# Nanobody substitutions against a nuclear transport factor 2 family protein

The target is a nuclear transport factor 2 family protein from Mycobacteriales.

Target sequence: MTTYTSPADAATFAADVEAITNESRVDDLLALFAADAVAEWIMDGAYDKHEGIDAIRAASIELVSVCSELGLHVRKTVQCADAENVVLTWTGGFGGAQNQFGTEIWTLRDGLVVRQQMYSYLDVRHSDSPLASVRLLGVAPKVIASLVKYRWRNGTLRK

Starting nanobody, numbered sequentially: EVQLVESGGGLVQAGGSLRLSCAASGSTLSLSIVRWYRQAPGKQRELVASITSSGRINYVDSVKGRFTISRDNAENTLYLQMNSLKPEDTAVYYCWDLGNSEDGRSYWGQGTQVTVSS

Computed backbone of the complex, before any changes:
């Protein structure tokens, strides 16, 4: 595995991770991780923490298998990096869709990932979409109630 | 359970060489991802060298040009050739094997002591 210690290394890392993802290369994914690495995933609010390579392997095999079956394709972009960290965002989706978005924070030590944080949204819609509104009401009805109150007070809904 | 066994450690003068070997006890060494780690007294365990299933090899900077990781698929054995040894290389050296998906776990060896005298 290449040691990533500069901005050029971050772009290479992002390209490698993008290719690993799009090509379903689970062995190359696992090769990124230290034996005692921690992966934390939030996928549409569902939180998982995987401690150690054995747990990461089980979770990664499952995730890669699902993404391969559904035809995931993403494009990953470096947002920032330093000597130990690479922050990516990505967009994409299943089967040619462009409705998914994520953020990934990769922390490296000695050329291996010791911590990976992934925050993903699998069906991003415009805020005016009826499905987005129904979803938010189902998740956080108090937020919707408060939002409606303040939009009413500010004149957005008085019409 | 698979148990990895390291051998080839010992006491050597600075500038000398040692060859470490790692094999699985009563089973075969996985061909996935295999690595050498080391731990000096009072320090955290650190990566030394790694070889992936595709054959990609990585070394920590402090050993590049001096150490060579290899594996012999026919003998199912992982090696670490250590040349130009320095006192700073003194540590317990551990073999690590990611294992296969059917095992669901990785494996650590018990360690072999390498001592480099000045």
């Amino acid at each position: 595995m290449t040691t990533y210690t500069s901005p050029a290394d971050a772009a290479t890392f992002a390209a490698d991770v993008e290719a690993i993802t799009n090509e379903s290369r689970v062995d190359d994914l696992l090769a990124l991780f230290a034996a005692d690495a921690v992966a934390e995933w939030i996928m549409d609010g569902a939180y998982d923490k995987h401690e150690g390579i054995d747990a990461i392997r089980a979770a990664s095999i499952e995730l890669v298998s699902v993404c391969s079956e559904l035809g995931l394709h993403v494009r990953k972009t470096v947002q920032c990096a330093d000597a130990e960290n690479v922050v990516l965002t990505w967009t994409g989706g299943f089967g040619g869709a462009q409705n998914q978005f994520g953020t990934e924070i990769w922390t490296l030590r000695d050329g291996l990932v010791v911590r990976q944080q992934m925050y993903s949204y699998l069906d991003v819609r415009h805020s005016d979409s009826p499905l987005a509104s129904v979803r938010l009401l189902g998740v956080a009805p108090k937020v919707i109630a408060s939002l409606v109150k303040y939009r009413w007070r500010n004149g957005t809904l008085r019409k | 359970e698979v148990q990895l066994v390291e051998s080839g450690g010992g006491l050597v003068q600075a500038g000398g060489s040692l060859r470490l070997s790692c094999a699985a006890s009563g089973s075969t060494l996985s061909l996935s991802i295999v690595r050498w780690y080391r731990q000096a007294p009072g320090k955290q365990r650190e990566l030394v060298a790694s070889i992936t299933s595709s054959g990609r090899i990585n070394y920590v900077d402090s050993v590049k040009g001096r150490f060579t990781i290899s594996r012999d698929n026919a003998e199912n054995t992982l090696y670490l050739q250590m040349n130009s040894l320095k006192p700073e290389d003194t540590a317990v050296y551990y073999c690590w094997d990611l294992g296969n998906s059917e095992d669901g776990r990785s494996y650590w060896g018990q360690g072999t002591q390498v001592t480099v005298s000045s």

All structures and binding effects described here come from computer predictions rather than laboratory measurements.

## W96F and D103G

In the binder's CDR3, W96 rests against target A35 and I53, while D103 has no steady contact. Should we keep or toss W96F with D103G?

Keep; predicted binding improves, making this the parent, the design that gets edited next. The smaller F96 touches only A35, and G103 grazes target R57 and I61. Binder I33 and S101 gain contacts with target D27 and V26, respectively, while binder N100 and R105 lose backbone hydrogen bonds to R57. Flexible glycine may let the loop resettle, though either substitution could be responsible.

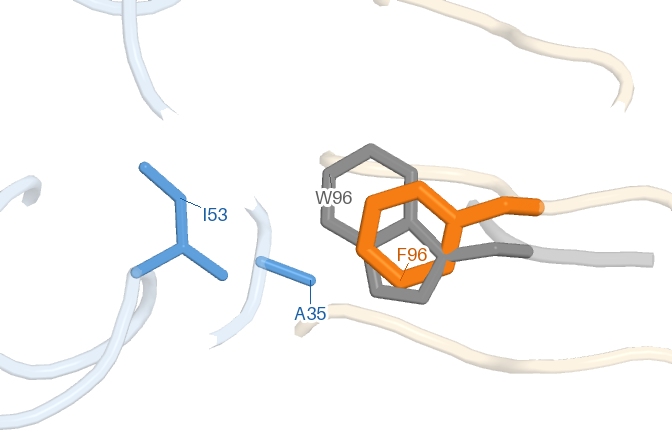
W96F beside target A35 and I53, with the old side chain gray, the new one orange and target residues blue. These views use one predicted model apiece and draw its polar contacts as dashes; the text follows the consensus of the predictions, so the two can differ.

## S53R and Y59S

In CDR2, S53 hydrogen-bonds to target D27, and Y59 brushes target T3. Say we introduce S53R and Y59S: gain, loss or no real change?

A large predicted loss. R53 finds no steady partner, and S59 only grazes target M1. Arginine might seem a match for aspartate, but it is probably too long to replace serine's short-range bond.

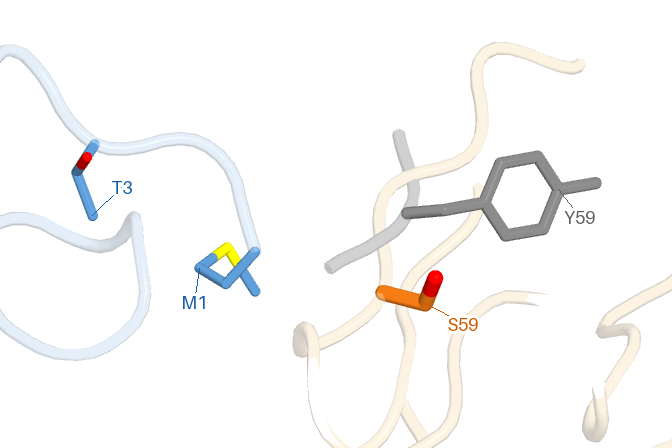
Y59S with target M1 and T3.

## R35P and S106R

CDR1's R35 hydrogen-bonds to the backbone of target A31 and F33 and leans on L112. CDR3's S106 bonds to target D54 through both side chain and backbone. How does R35P with S106R look for binding?

Very poor; predicted binding deteriorates sharply, and no reliable pose emerges. Proline cannot donate hydrogen bonds, and arginine may crowd D54, so two attachment points are probably disturbed together.

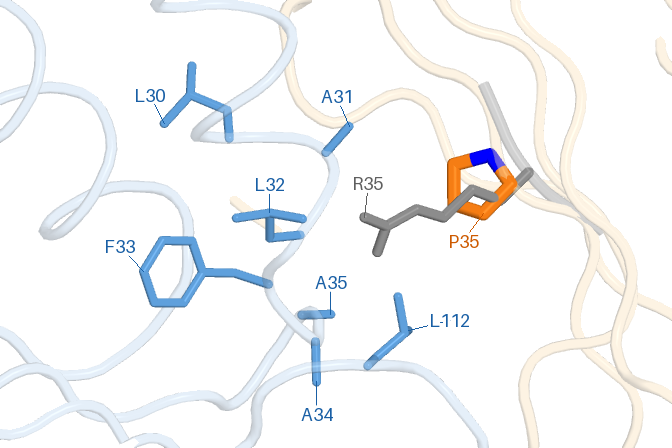
R35P laid onto the parent's pose, near target A31, F33 and L112.

## R35Y and R105N

R35 holds the target backbone, whereas CDR3's R105 only skims target D54 and R57. Does the R35Y, R105N design bind more tightly or more loosely than the parent?

Far more loosely, by prediction, with its placement uncertain. R105 has few contacts to lose, so suspicion falls on R35Y. Tyrosine's lone hydroxyl is unlikely to replace arginine's several hydrogen-bond donors.

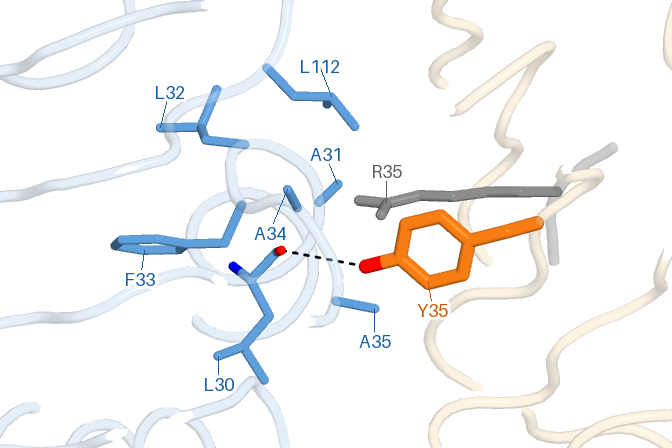
R35Y near target A31, F33 and L112.

## N58I and L98Q

CDR2's N58 touches target M1 and bonds to the backbone of T2. CDR3's L98 lies against target I53, its backbone bonding to R57. What is the binding outcome of N58I with L98Q?

A predicted reduction. I58 loses the hydrogen bond and merely brushes target M1 and L112. Q98 keeps leucine's contacts and adds a bond to the backbone of target L30. That bond may not repay the cost of putting a polar group in a greasy patch, or of removing one at position 58.

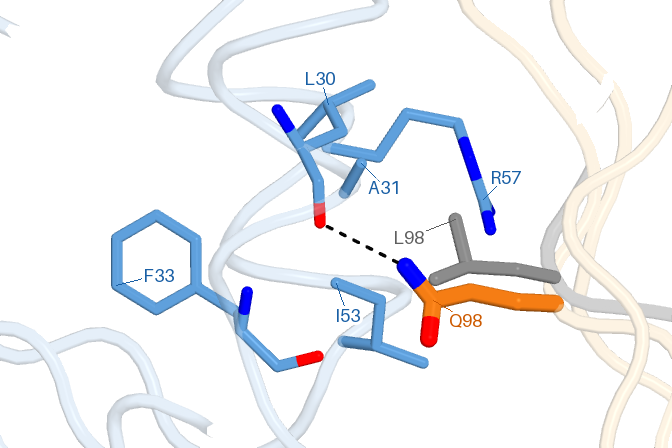
L98Q among target L30, I53 and R57.

## R35E and S101T

R35 bonds to target A31 and F33. CDR3's S101 touches target V26 and bonds to D27 through side chain and backbone. Keep or toss R35E with S101T?

Toss; modelled binding is much worse, and the pose is unreliable. Threonine retains a hydroxyl, so the likelier cause is glutamate, which offers backbone carbonyls negative charge in place of donors.

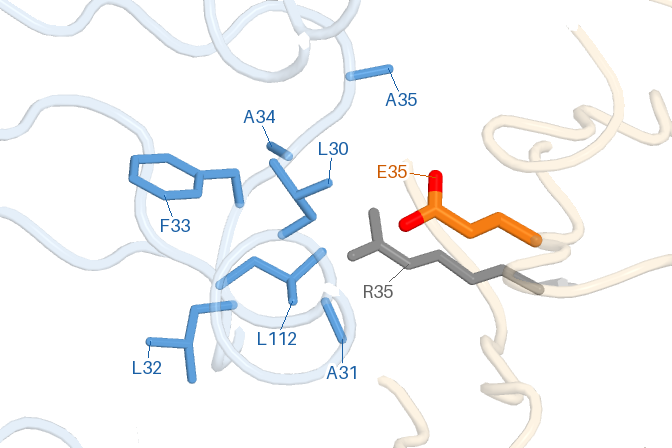
R35E facing target A31, F33 and L112.

## I33L and F96E

CDR1's I33 sits against target D27, L30 and A31 on a helix, and F96 covers target A35. Suppose we make I33L and F96E: is that a gain, a loss or neither?

A large computed loss, with no dependable pose. Burying glutamate's charge against alanine is probably costly, although leucine's different branching could also spoil the fit.

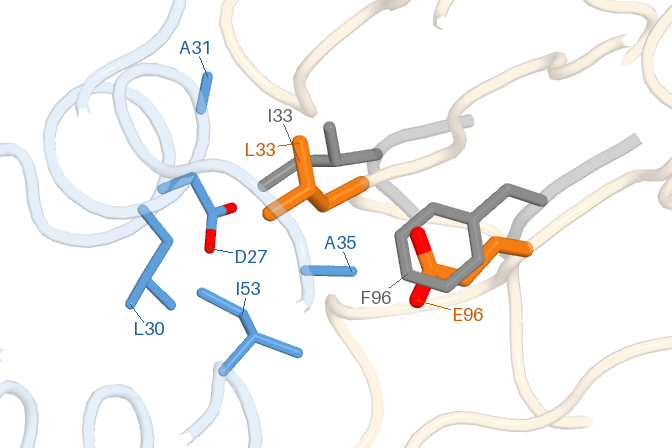
I33L and F96E with target D27, L30, A31, A35 and I53.

## S54G and F96L

CDR2's S54 lightly touches target D28, and F96 rests on target A35. How does S54G with F96L look?

Very poor in the prediction, which cannot place the binder confidently. Leucine is nonpolar, so position 96 may need an aromatic ring's broad face. Glycine could also loosen CDR2.

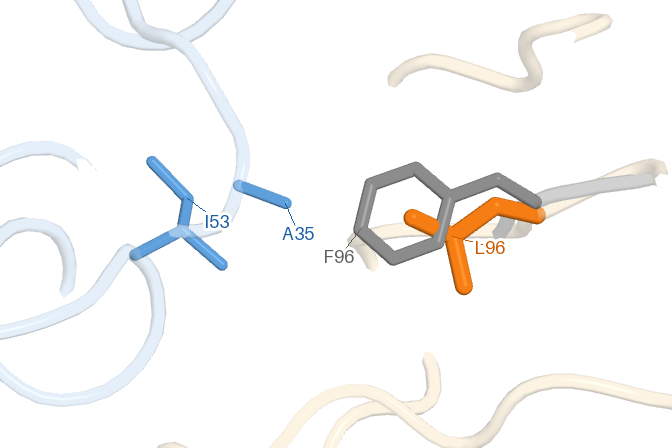
F96L laid onto the parent's pose, beside target A35 and I53.

## T52Y and Y59M

Both CDR2 residues make only glancing contact, T52 with target D28 and A31, and Y59 with target T3. Would T52Y with Y59M tighten or loosen binding?

It is expected to loosen it greatly, and no trustworthy pose results. The old contacts explain little, though a tyrosine at 52 may simply lack room.

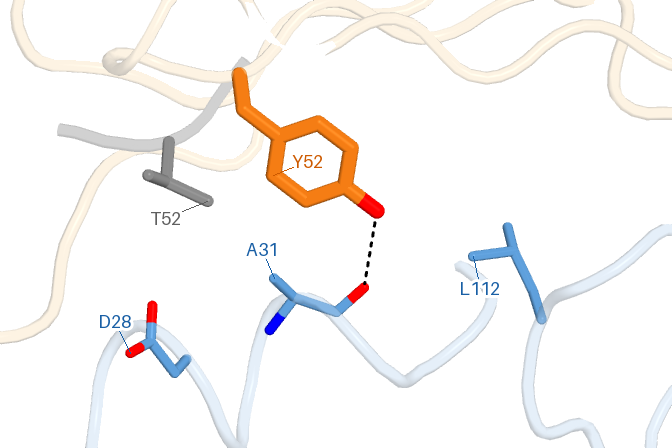
T52Y near target D28, A31 and L112.

## Y59F and S101E

Y59 brushes target T3, while S101 touches target V26 and bonds to D27. What comes of Y59F with S101E?

Predicted binding falls. F59 has no steady contact, and E101 keeps V26 but loses both bonds to D27. Repulsion between the two acidic side chains is a plausible reason.

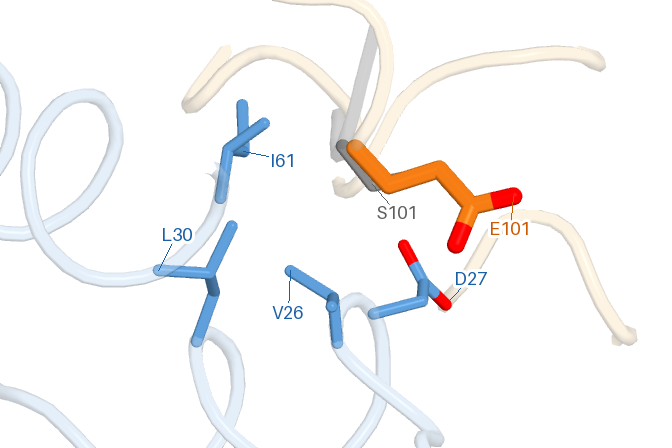
S101E beside target V26, D27, L30 and I61.

## R35I and N58L

R35 bonds to the target backbone at A31 and F33, and N58 does so at T2. Is R35I with N58L one to keep or toss?

Toss; predicted binding drops steeply and the pose becomes uncertain. Neither new side chain can hydrogen-bond. Four different replacements of R35 have now accompanied this result, which strongly suggests it is an anchor, although none is tested alone.

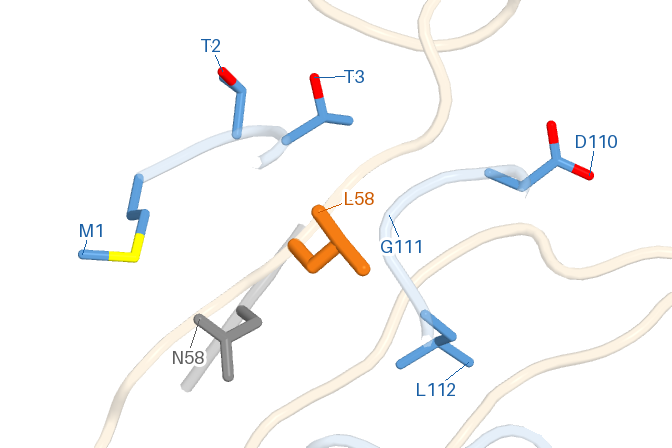
N58L near target M1, T2, T3 and D110 to L112.

## R56K and R105K

CDR2's R56 forms a salt bridge with target D28 but also lies near the like-charged target R25. R105 skims target D54 and R57. Say we introduce R56K and R105K: gain, loss or no change?

A predicted gain, and this becomes the parent. K56 has no steady contact, shedding both the salt bridge and the repulsion, while K105 settles against D54. Lysine's slimmer charged tip may fit better by that aspartate, but the two effects cannot be separated.

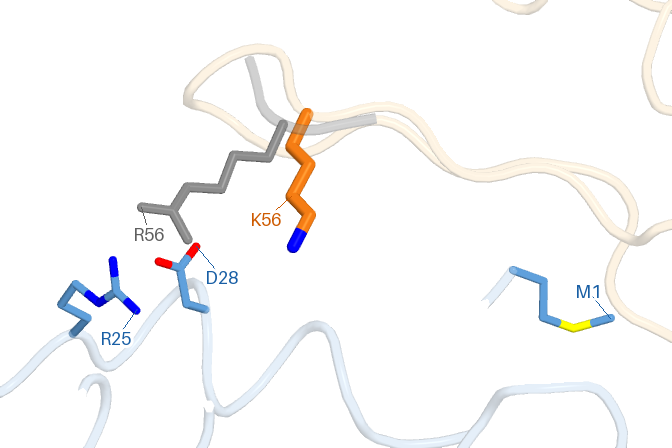
R56K with target M1, R25 and D28.

## S53Y and G103Y

S53 bonds to target D27, and G103 grazes target R57 and I61. How does S53Y with G103Y look for binding?

Poor; modelled binding deteriorates. Y53 lies against D27 and bonds to target D28, while Y103 only brushes R57. Binder N100 regains its bond to R57, but I33 loses target D27 and L30, and S101 trades target V26 for I61. The bulky rings may nudge the binder off the helix.

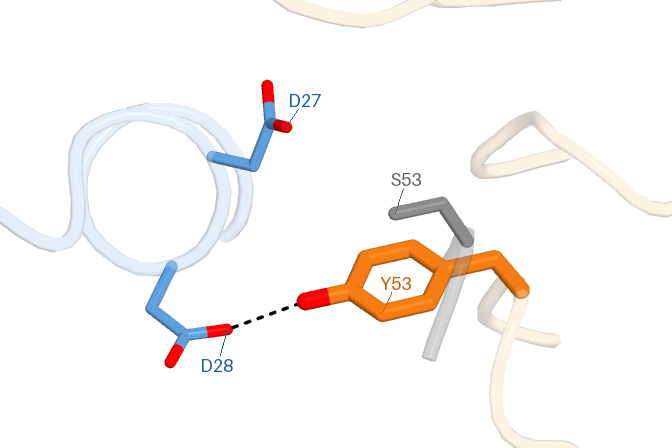
S53Y beside target D27 and D28.

## I33P and S101Y

I33 contacts target D27, L30 and A31, and S101 touches target V26 and bonds to D27. With I33P and S101Y, is binding tighter or looser?

Much looser, the prediction says. P33 only skims D27 and A31. Y101 touches target V26, D27 and I61 but forms neither hydrogen bond. Binder N58 gains a bond to target M1 and L98 reaches target L30, yet these apparently cannot offset the lost grip on the helix.

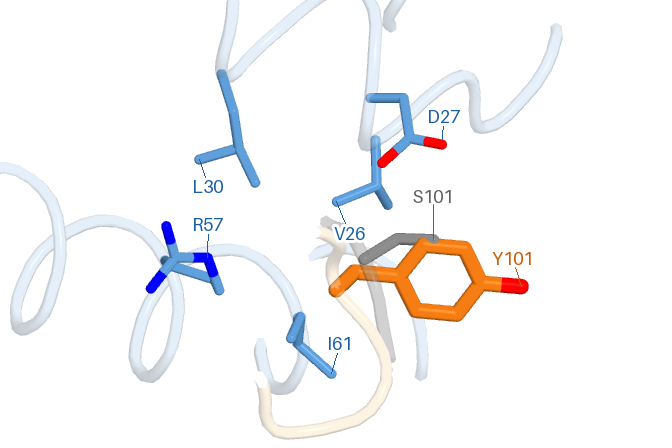
S101Y among target V26, D27, L30, R57 and I61.

## L31K, N58R, G103D and G104R

CDR1's L31 has no steady contact, and N58 now only brushes target M1. G103 grazes target R57 and I61, and G104's backbone bonds to R57. What is the outcome of L31K, N58R, G103D and G104R together?

A predicted improvement, and all four are kept. K31 makes no steady contact either. R58 lies against target M1 and G111 and bonds to the backbone of D110, probably thanks to its reach and donors. The backbones of binder N100, D103 and R104 all bond to R57. S101 gains target I61, while I33 and S53 lose D27. No single substitution can take the credit, and aspartate's return suggests that glycine at 103 is not essential.

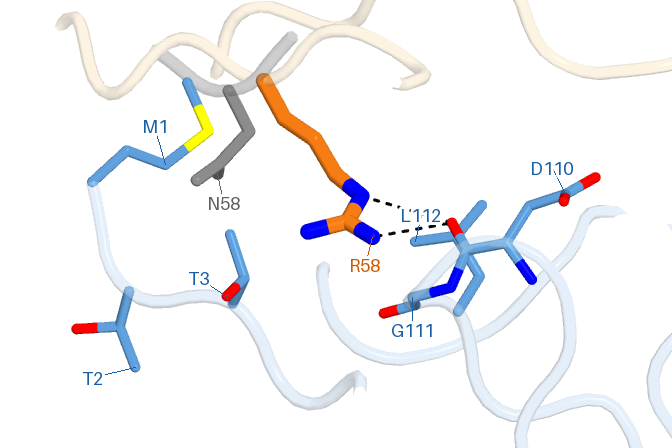
N58R near target M1, D110, G111 and L112.

## What this target wants from a binder

That last design is the best overall, with a confidently modelled interface and far better predicted binding than the start. Its net substitutions are L31K, R56K, N58R, W96F, G104R and R105K.

Final sequence: EVQLVESGGGLVQAGGSLRLSCAASGSTLSKSIVRWYRQAPGKQRELVASITSSGKIRYVDSVKGRFTISRDNAENTLYLQMNSLKPEDTAVYYCFDLGNSEDRKSYWGQGTQVTVSS

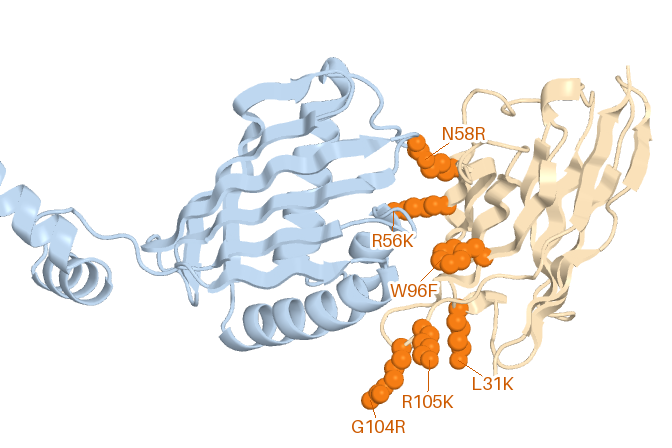
The final complex, with the target pale blue, the binder pale orange and side chains that differ from the start as orange spheres.

The predictions favor hydrogen-bond donors aimed at the target's backbone: binder R35 above all, at A31 and F33, and probably R58 at D110. They favor nonpolar cover from binder I33 on target L30 and A31, aromatic F96 on A35, L98 on I53 and framework L47 on L112. Small hydroxyl side chains at binder 101 and 106 suit target D27 and D54, while CDR3's backbone holds target R57.

Because substitutions always come in groups, the cautions are inferences. The predictions argue against replacing R35, losing the ring at 96, putting proline at 33, placing an acid or a large ring at 101, adding bulk at 52 or 53, or making 58 purely nonpolar. Every design that replaces Y59 also fares worse, though its slight contact does not explain why.